Engineer: The target is mitochondrial Cx9C motif-containing protein 4 from Clavispora lusitaniae: MSKPESCDENACKPFACAIQDCLIENGYNESKCTKAIDNLYKCCKQFYEENGPDAASVCCPKFNLLQLKLKQRSLGKIDAELIQSRK

The starting antibody Fv is: VH: EVQLVQSGAEVKKPGASVKVSCKASGYSSLFDATHWVRQAPGQGLEWIGGIFPLSGRAYYRRKFQGRVTMTADTSTSTVYMELSSLRSEDTAVYYCARPGDFFSGGSGYFAYWGQGTLVTVSS VL: DVQVTQSPSSLSASVGDRVTITCRSSQSLLESDGKNLLSWYLHKPGKAPQLLIYDASTRASGVPDRFSGSGSGTDFTLTISSLQPEDFATYYCLQNYNIPFTFGQGTKVEIK

Folding the sequences together gives this model.
């Protein structure tokens, strides 16, 4: 089974780095970085929709955790049928 | 679980530099920062700074600014701390530490610690 | 910089005793989300520190329930309800509200 392209080339890296910048600027307080976190989760949603639930990225939470975070933050659902059709 | 394994003890003379490594094994998110904390003999814990390996961005406590450099090698899951212009008061055990996974829990907590590296600075 | 001060600096206690350690911050550690950005660590010579409590009152995974944290804003307390032989150690609070992160001076808990 071929793996997805390198995670270091993942389009979500800029969003991950934006959270890190926000944390440094705000004394590590995650609650001040809500928008940056939401932006990363939206990017990771697309990553898993394009690459499937077994894909990996150092920029994203694991698939099941991302699904929980998307639900908790009202950012949509990963489309299970879309994932399966792409595999 | 994550394990942090540090390089071995070092003996240095004043004015020299030391570079301590901290390698993560097991599952390791490169998203989370690695922090450095030291304890000099008879003293408490002292935070030195931290680095985000993904971006390479580091941040240091002011008293170490200009003498400390933190770098990361993401291909080996290793973070380095280099302290230059060593003085006898830099004799300490140096720890790397990191929070639990950012996505699963809070940032800024030190859930995982390396075993420590003794750096002795003596003439 | 945010400063945190522990008291006492040391105490002597027997197995079974209730032990209370306080940590006072120079400014509020309460964030807008309701979390207090204060954690507690146990440290024994020759070993790495061990996380006990984070967010002022949340026990870390695997930490016995005899350890509890309380407080909000500037005043925080670590309580050991019934001291065990393995609890003789030095305890530190840490604020992670603002960089630089700062530890308290430590509280050494010694066997009586």
């Amino acid at each position: 089974m071929s793996k997805p392209e390198s995670c270091d080339e993942n389009a979500c890296k800029p969003f991950a780095c934006a959270i890190q910048d926000c944390l440094i600027e705000n004394g590590y307080n995650e609650s001040k970085c809500t928008k940056a976190i939401d932006n990363l989760y939206k990017c990771c949603k697309q990553f898993y929709e394009e690459n499937g639930p077994d894909a990996a990225s150092v920029c994203c939470p694991k698939f099941n955790l991302l699904q929980l975070k998307l639900k908790q933050r009202s950012l949509g659902k990963i489309d299970a049928e879309l994932i399966q059709s792409r595999k | 679980e994550v394990q942090l394994v540090q390089s071995g003890a070092e003996v240095k003379k004043p004015g020299a530099s030391v570079k301590v490594s901290c390698k993560a094994s097991g599952y390791s998110s490169l998203f989370d920062a690695t922090h450095w904390v030291r304890q000099a003999p008879g003293q408490g814990l002292e935070w030195i700074g931290g680095i985000f390996p993904l971006s390479g961005r580091a941040y240091y406590r002011r008293k170490f600014q200009g003498r400390v450099t933190m770098t990361a090698d993401t291909s080996t899951s290793t973070v380095y701390m280099e302290l230059s212009s060593l003085r006898s008061e830099d004799t300490a055990v140096y720890y790397c530490a990191r929070p639990g996974d950012f996505f699963s829990g809070g940032s800024g907590y030190f859930a995982y610690w390396g075993q420590g590296t003794l750096v002795t600075v003596s003439s | 910089d945010v400063q945190v001060t522990q008291s006492p600096s040391s105490l002597s206690a027997s197995v079974g005793d209730r032990v209370t350690i306080t940590c006072r911050s120079s400014q509020s550690l309460l964030e807008s989300d309701g979390k207090n950005l204060l954690s507690w660590y146990l440290h024994k010579p020759g070993k790495a520190p061990q996380l006990l409590i984070y967010d002022a009152s949340t026990r870390a995974s695997g930490v016995p329930d005899r350890f509890s944290g309380s407080g909000s804003g500037t005043d925080f307390t670590l309580t050991i309800s019934s001291l065990q032989p393995e609890d003789f150690a030095t305890y530190y609070c840490l604020q992670n509200y603002n960089i630089p992160f700062t530890f308290g001076q430590g509280t050494k808990v010694e066997i009586k």

Where does it sit?

Analyst: Mainly against the target's helical stretch from Lys13 to Ile24 and the loop around Tyr28, with HC Phe103 reaching Leu40, Tyr41 and Pro61. Binder residues carry HC or LC for heavy or light chain, unmarked residues are the target's, and numbering is sequential along each chain. Every structure and binding outcome here is computed, not measured.

Engineer: Our template is always the best design so far. Should I prioritize HC A33S, HC S107I and LC E31Q?

Analyst: Yes, predicted binding rises, and this becomes the template. HC Ile107 keeps the serine's contact with Tyr28 and adds Leu23, plausibly burying more hydrophobic surface. LC Gln31 gives up a hydrogen bond to Asn29 and rests against Ser31, while HC Ser33 stays marginal.

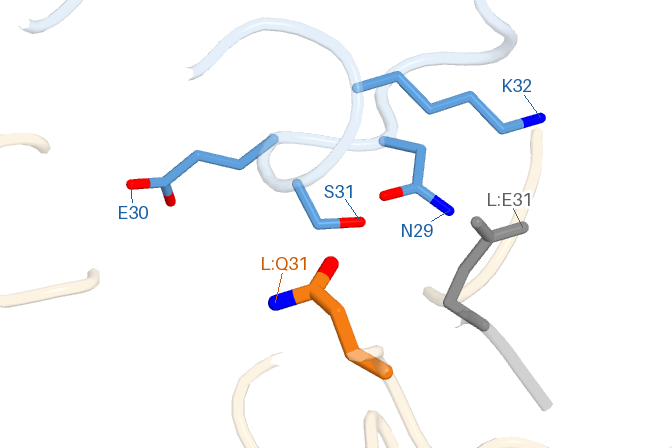
LC E31Q near Asn29 and Ser31, with the old side chain gray, the new orange and target residues blue. Only one of the repeated predictions is pictured each time, with dashes for its possible hydrogen bonds; the discussion ignores those that don't recur across predictions.

Engineer: Do HC R57N, LC Q31N and LC F101D reduce affinity?

Analyst: Yes, predicted affinity decreases. HC Asn57 offers Asp21 a hydrogen bond in place of arginine's salt bridge. LC Asp101 largely loses the ring's packing against Tyr28, and LC Asn31 only grazes the target.

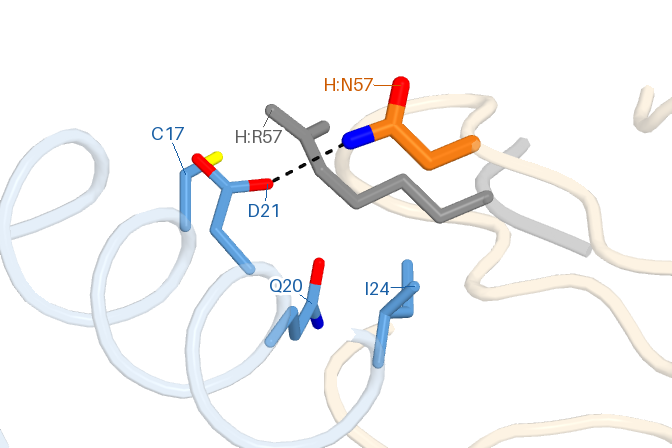
HC R57N beside Asp21 and Ile24.

Engineer: Do HC S104R, HC I107L and LC Q31R improve complementarity?

Analyst: No, modelled binding is about unchanged, so the template stays. HC Arg104 reaches Leu65 and LC Arg31 pairs with Glu30, but HC Leu107 trades Leu23 for Glu30. Gains and losses may cancel.

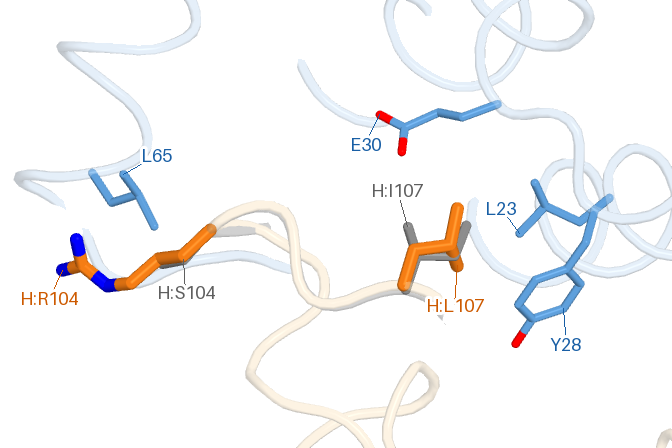
HC I107L and HC S104R with Leu23, Tyr28, Glu30 and Leu65.

Engineer: Should HC S33K, HC F52N and LC F101I go into affinity maturation?

Analyst: No, they are predicted to undermine binding severely. The complex is too uncertain to read new contacts from. Two rings that lie against Tyr28 are removed, which may contribute.

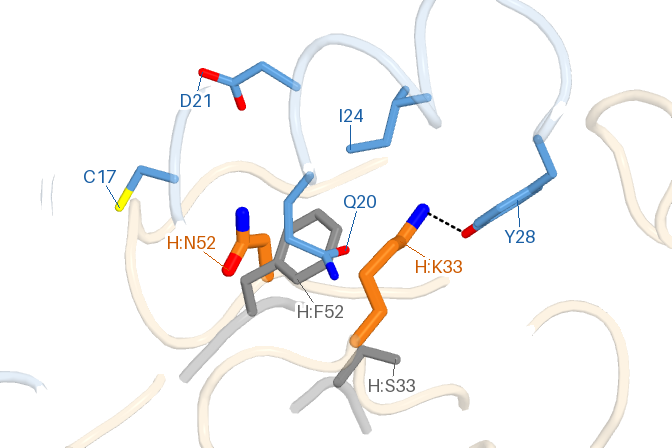
HC F52N and HC S33K near Gln20 and Tyr28, with the old binder overlaid on the new pose.

Engineer: Imagine the template with only LC Q31H, LC Y97D and LC N98G. How does it compare?

Analyst: Expected affinity is comparable. LC His31 shifts contact from Ser31 to Glu30. The other two positions merely brush the target loop before and after, which may explain the tolerance.

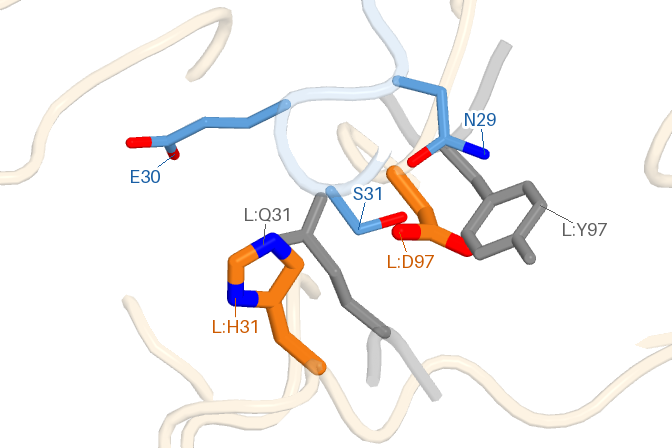
LC Q31H and LC Y97D near Asn29, Glu30 and Ser31.

Engineer: Classify HC S29N, HC S33A and LC Q31E: enhancing, neutral or detrimental?

Analyst: Neutral, by prediction. HC Asn29 meets Val58, and LC Glu31 adds hydrogen bonds to Ser31. Undoing two first-round mutations without evident cost points toward HC S107I for that gain, though HC S29N clouds the comparison.

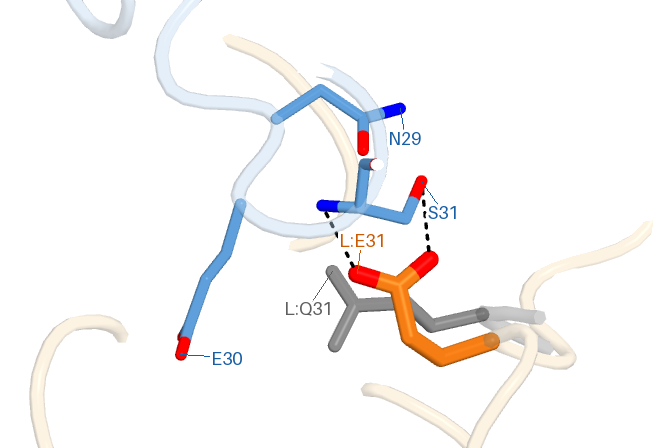
LC Q31E beside Asn29, Glu30 and Ser31.

Engineer: Should I prioritize HC Y59W, HC I107S and LC Y97I?

Analyst: No, predicted binding falls. HC Trp59 keeps tyrosine's packing but loses its hydrogen bond to Tyr28. HC Ser107 bonds to Glu30 yet abandons Leu23 and Tyr28, again suggesting that a hydrophobic side chain suits this position. LC Ile97 remains peripheral.

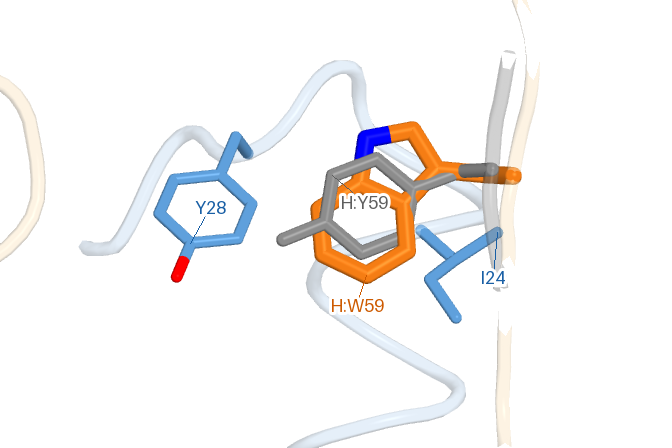
HC Y59W beside Ile24 and Tyr28.

Engineer: Do HC R57Q, HC S104V and LC N98T reduce affinity?

Analyst: Yes, computed affinity drops sharply. Neutral HC Gln57 retains only Ile24, losing Cys17, Gln20 and the Asp21 salt bridge. HC Val104 gains Leu65 and LC Thr98 bonds to Gly27's backbone, without compensating. Both rounds removing HC Arg57 fare poorly, so its charge probably matters.

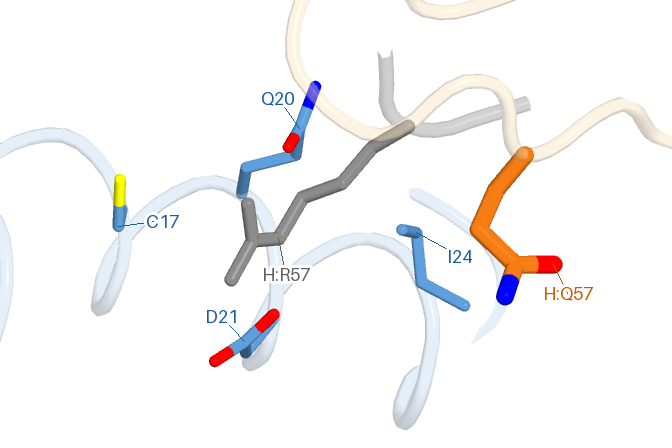
HC R57Q with Cys17, Gln20, Asp21 and Ile24.

Engineer: Do HC D101T, LC Q31L and LC N98S improve complementarity?

Analyst: No, modelled binding worsens. LC Leu31 moves from Ser31 to Asn29, while the other two positions have little contact either way. Elsewhere, HC Ile107 leaves Tyr28 and LC Ile99 loses its backbone bond with Gly27, so the cost may be indirect.

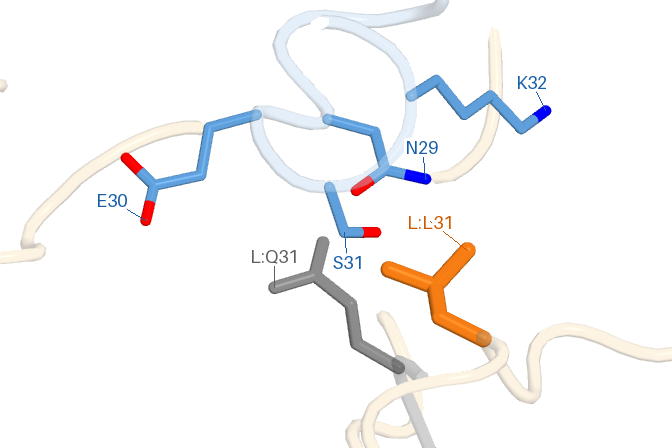
LC Q31L near Asn29 and Ser31.

Engineer: Should HC Y59V, LC Q31K and LC F101V go into affinity maturation?

Analyst: They are optional, as predicted binding hardly moves; the template stays. HC Val59 keeps Ile24 but loses Tyr28, which LC Val101 still touches. A new salt bridge from LC Lys31 to Glu30 may offset the loss.

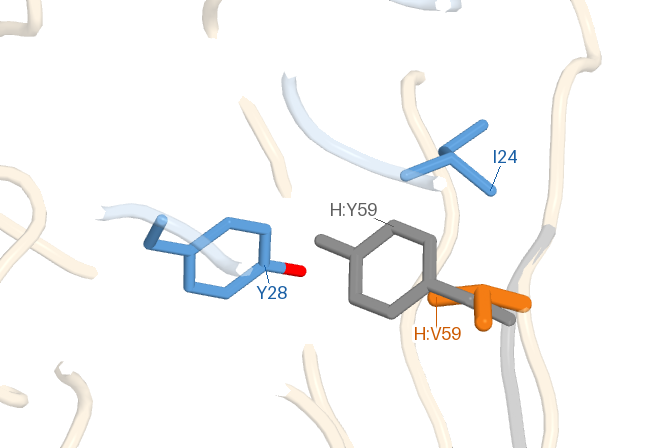
HC Y59V beside Ile24 and Tyr28.

Engineer: How would a version with HC H35A, HC F52S and HC Y59F compare?

Analyst: Its expected affinity is far lower. HC Ser52 replaces ring packing against Tyr28 with a hydrogen bond, HC Phe59 loses Tyr28 altogether, and HC Ala35 loses an already faint contact. Stripping several neighbors from that tyrosine seems costly.

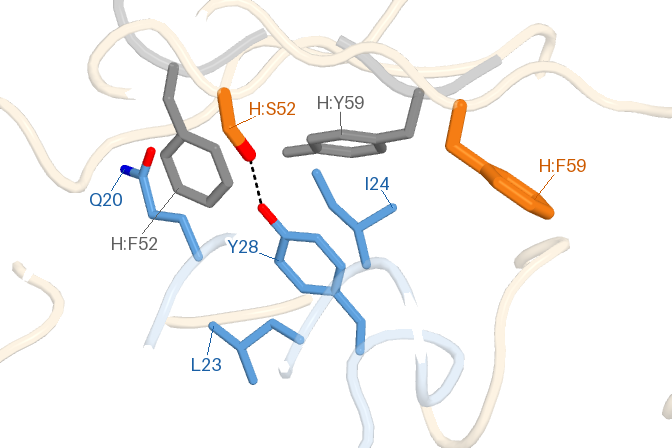
HC F52S and HC Y59F with Gln20, Ile24 and Tyr28.

Engineer: How would you classify HC S28T, HC P99E and LC Q31R?

Analyst: Slightly enhancing in the prediction, and this becomes the template. Where proline makes no lasting contact, HC Glu99 lies against Tyr28 and hydrogen-bonds to it. LC Arg31 adds a hydrogen bond to Ser31, while HC Thr28 stays peripheral. Either new bond could help.

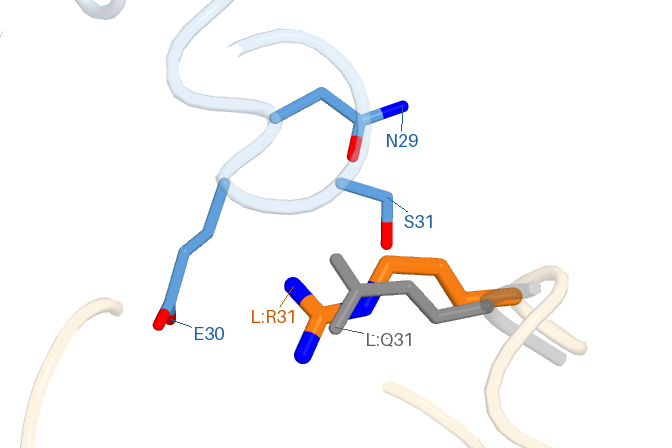
LC Q31R beside Asn29, Glu30 and Ser31.

Engineer: Should I prioritize HC S104R, HC I107L and LC D33N?

Analyst: There is no particular reason to, as predicted binding is about level. HC Arg104 gains Leu65 and HC Leu107 adds Glu30, while LC Asn33 loses a faint touch on Ser31. HC Leu30 also lets go of Gln20 and Val58.

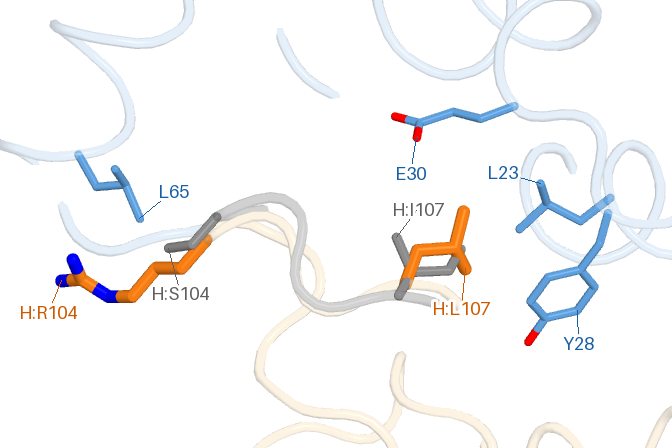
HC I107L and HC S104R with Leu23, Tyr28, Glu30 and Leu65.

Engineer: Do HC E99P, LC R31H and LC I99R reduce affinity?

Analyst: Yes, computed affinity decreases. HC Pro99 forfeits glutamate's hold on Tyr28, and LC Arg99 keeps Gly27 but also loses Tyr28. LC His31 still bonds to Ser31, so thinner packing around the tyrosine is the likelier cause.

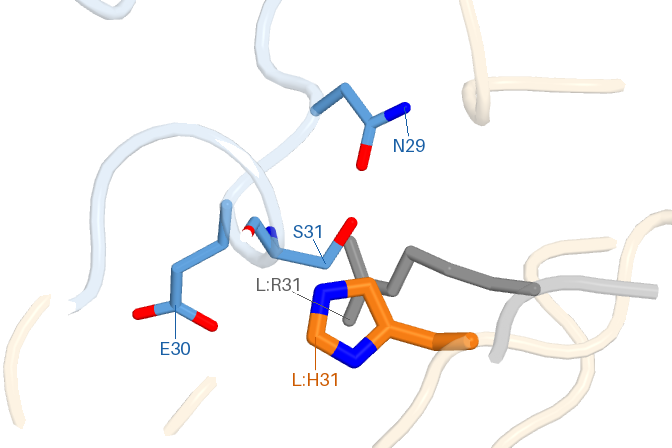
LC R31H beside Asn29, Glu30 and Ser31.

Engineer: Do HC T28L, HC F103V and LC R31E improve complementarity?

Analyst: No, modelled binding worsens greatly, and the pose shifts. HC Phe103 spans Leu40, Tyr41, Cys60, Pro61 and Leu65, with a backbone bond to Lys69. Valine keeps only Leu65 and is probably too small for this patch. HC Leu28 stays marginal, and LC Glu31 bonds to Asn29 and Ser31.

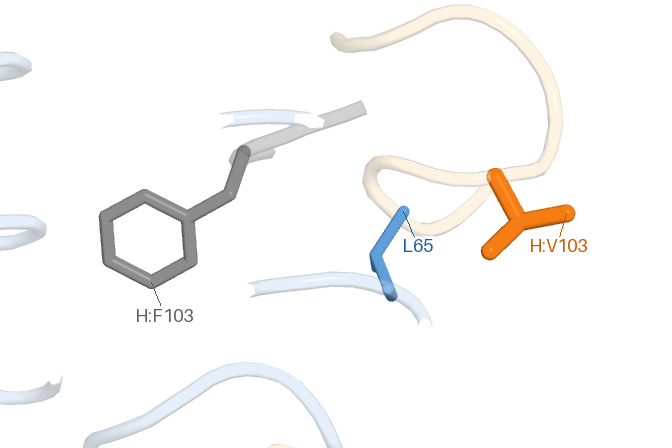
HC F103V near Leu65, with the old binder overlaid on the new pose.

Engineer: Should HC F31L, HC F52L and HC F103M go into affinity maturation?

Analyst: No, predicted binding suffers badly. HC Leu31 loses Ile19, Gln20 and Leu40, and HC Met103 loses Tyr41, Leu65 and Lys69, although HC Leu52 keeps its partners. All three remain hydrophobic, suggesting that ring size and shape matter somewhere in this trio.

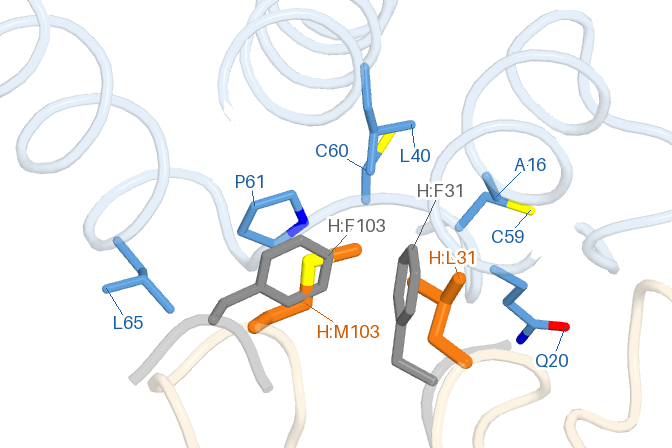
HC F103M and HC F31L with Ala16, Leu40 and Pro61.

Engineer: Imagine the template with HC L30S, HC S104R and HC I107L. How does it compare?

Analyst: Expected affinity is higher, making this the template. HC Arg104 gains Leu65 and HC Leu107 adds Glu30. HC Ser30 loses leucine's packing and backbone bonds, while HC Phe31's backbone takes over the bond to Gln20. Earlier rounds containing the other two mutations are neutral, which implicates HC L30S without isolating it. The contacts don't readily explain the gain.

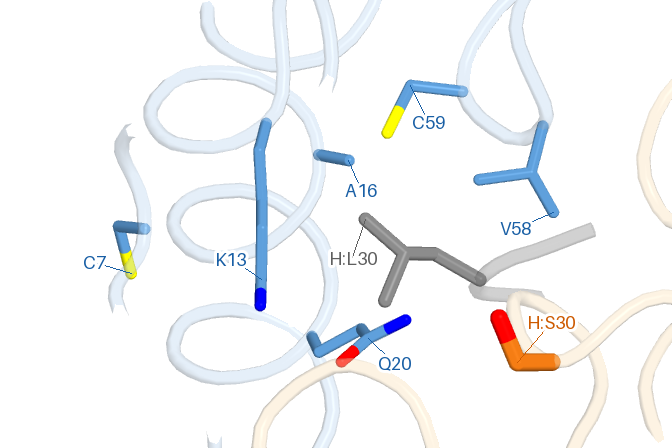
HC L30S near Gln20, Val58 and Cys59.

Engineer: Are HC S30V, HC F52Y and HC L54K enhancing, neutral or detrimental?

Analyst: Detrimental, by prediction. HC Tyr52 hydrogen-bonds to Tyr28 but stops packing against it, Leu23 and Ile24. HC Lys54 leaves Lys13, Gln20 and Cys59 for Cys7, perhaps repelled by Lys13. HC Val30 restores backbone bonds to Gln20 and Val58 without rescuing the design.

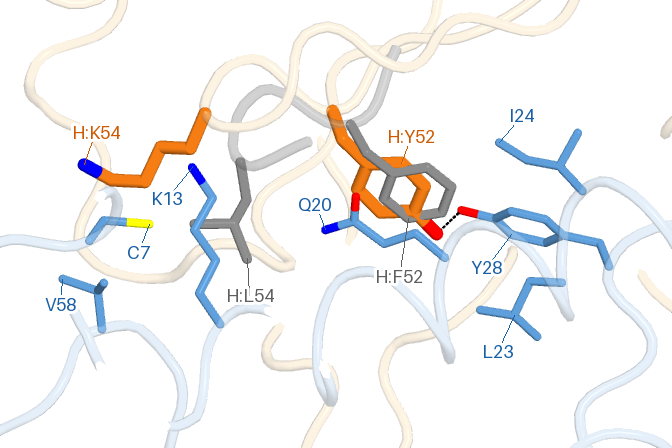
HC F52Y and HC L54K with Cys7, Lys13, Gln20 and Tyr28.

Engineer: Which design is best overall?

Analyst: The one combining HC S28T, L30S, A33S, P99E, S104R and S107L with LC E31R, predicted to bind far better than the start: VH: EVQLVQSGAEVKKPGASVKVSCKASGYTSSFDSTHWVRQAPGQGLEWIGGIFPLSGRAYYRRKFQGRVTMTADTSTSTVYMELSSLRSEDTAVYYCAREGDFFRGGLGYFAYWGQGTLVTVSS VL: DVQVTQSPSSLSASVGDRVTITCRSSQSLLRSDGKNLLSWYLHKPGKAPQLLIYDASTRASGVPDRFSGSGSGTDFTLTISSLQPEDFATYYCLQNYNIPFTFGQGTKVEIK

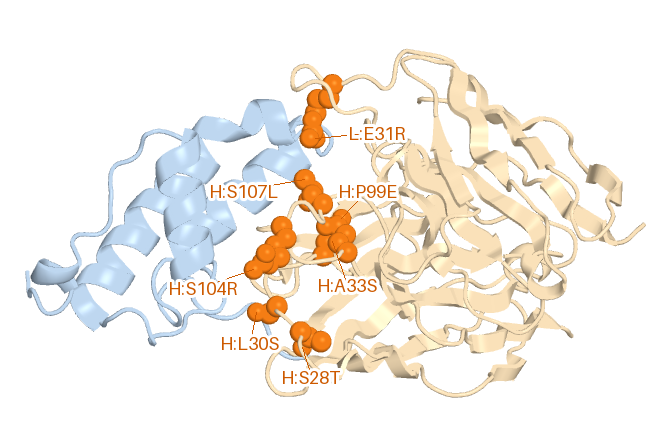
The final complex, with the target pale blue, the binder pale orange and side chains differing from the start as orange spheres.

Engineer: What does this target want from a binder?

Analyst: Mutations come in groups, so individual preferences are inferred. The predictions favor phenylalanines at HC 31, 52 and 103 against the hydrophobic patches, HC Leu54 along the helix, and HC Arg57 opposite Asp21. They also favor surrounding Tyr28 with a hydrogen-bonding HC Glu99, leucine or isoleucine at HC 107, and nonpolar side chains at LC 99 and 101. A small HC Ser30 suits the combination with HC Arg104 and HC Leu107, while LC 31 tolerates several polar residues.

They argue against shrinking those three rings, neutralizing HC Arg57, or trading the packing around Leu23 and Tyr28 for a lone hydrogen bond.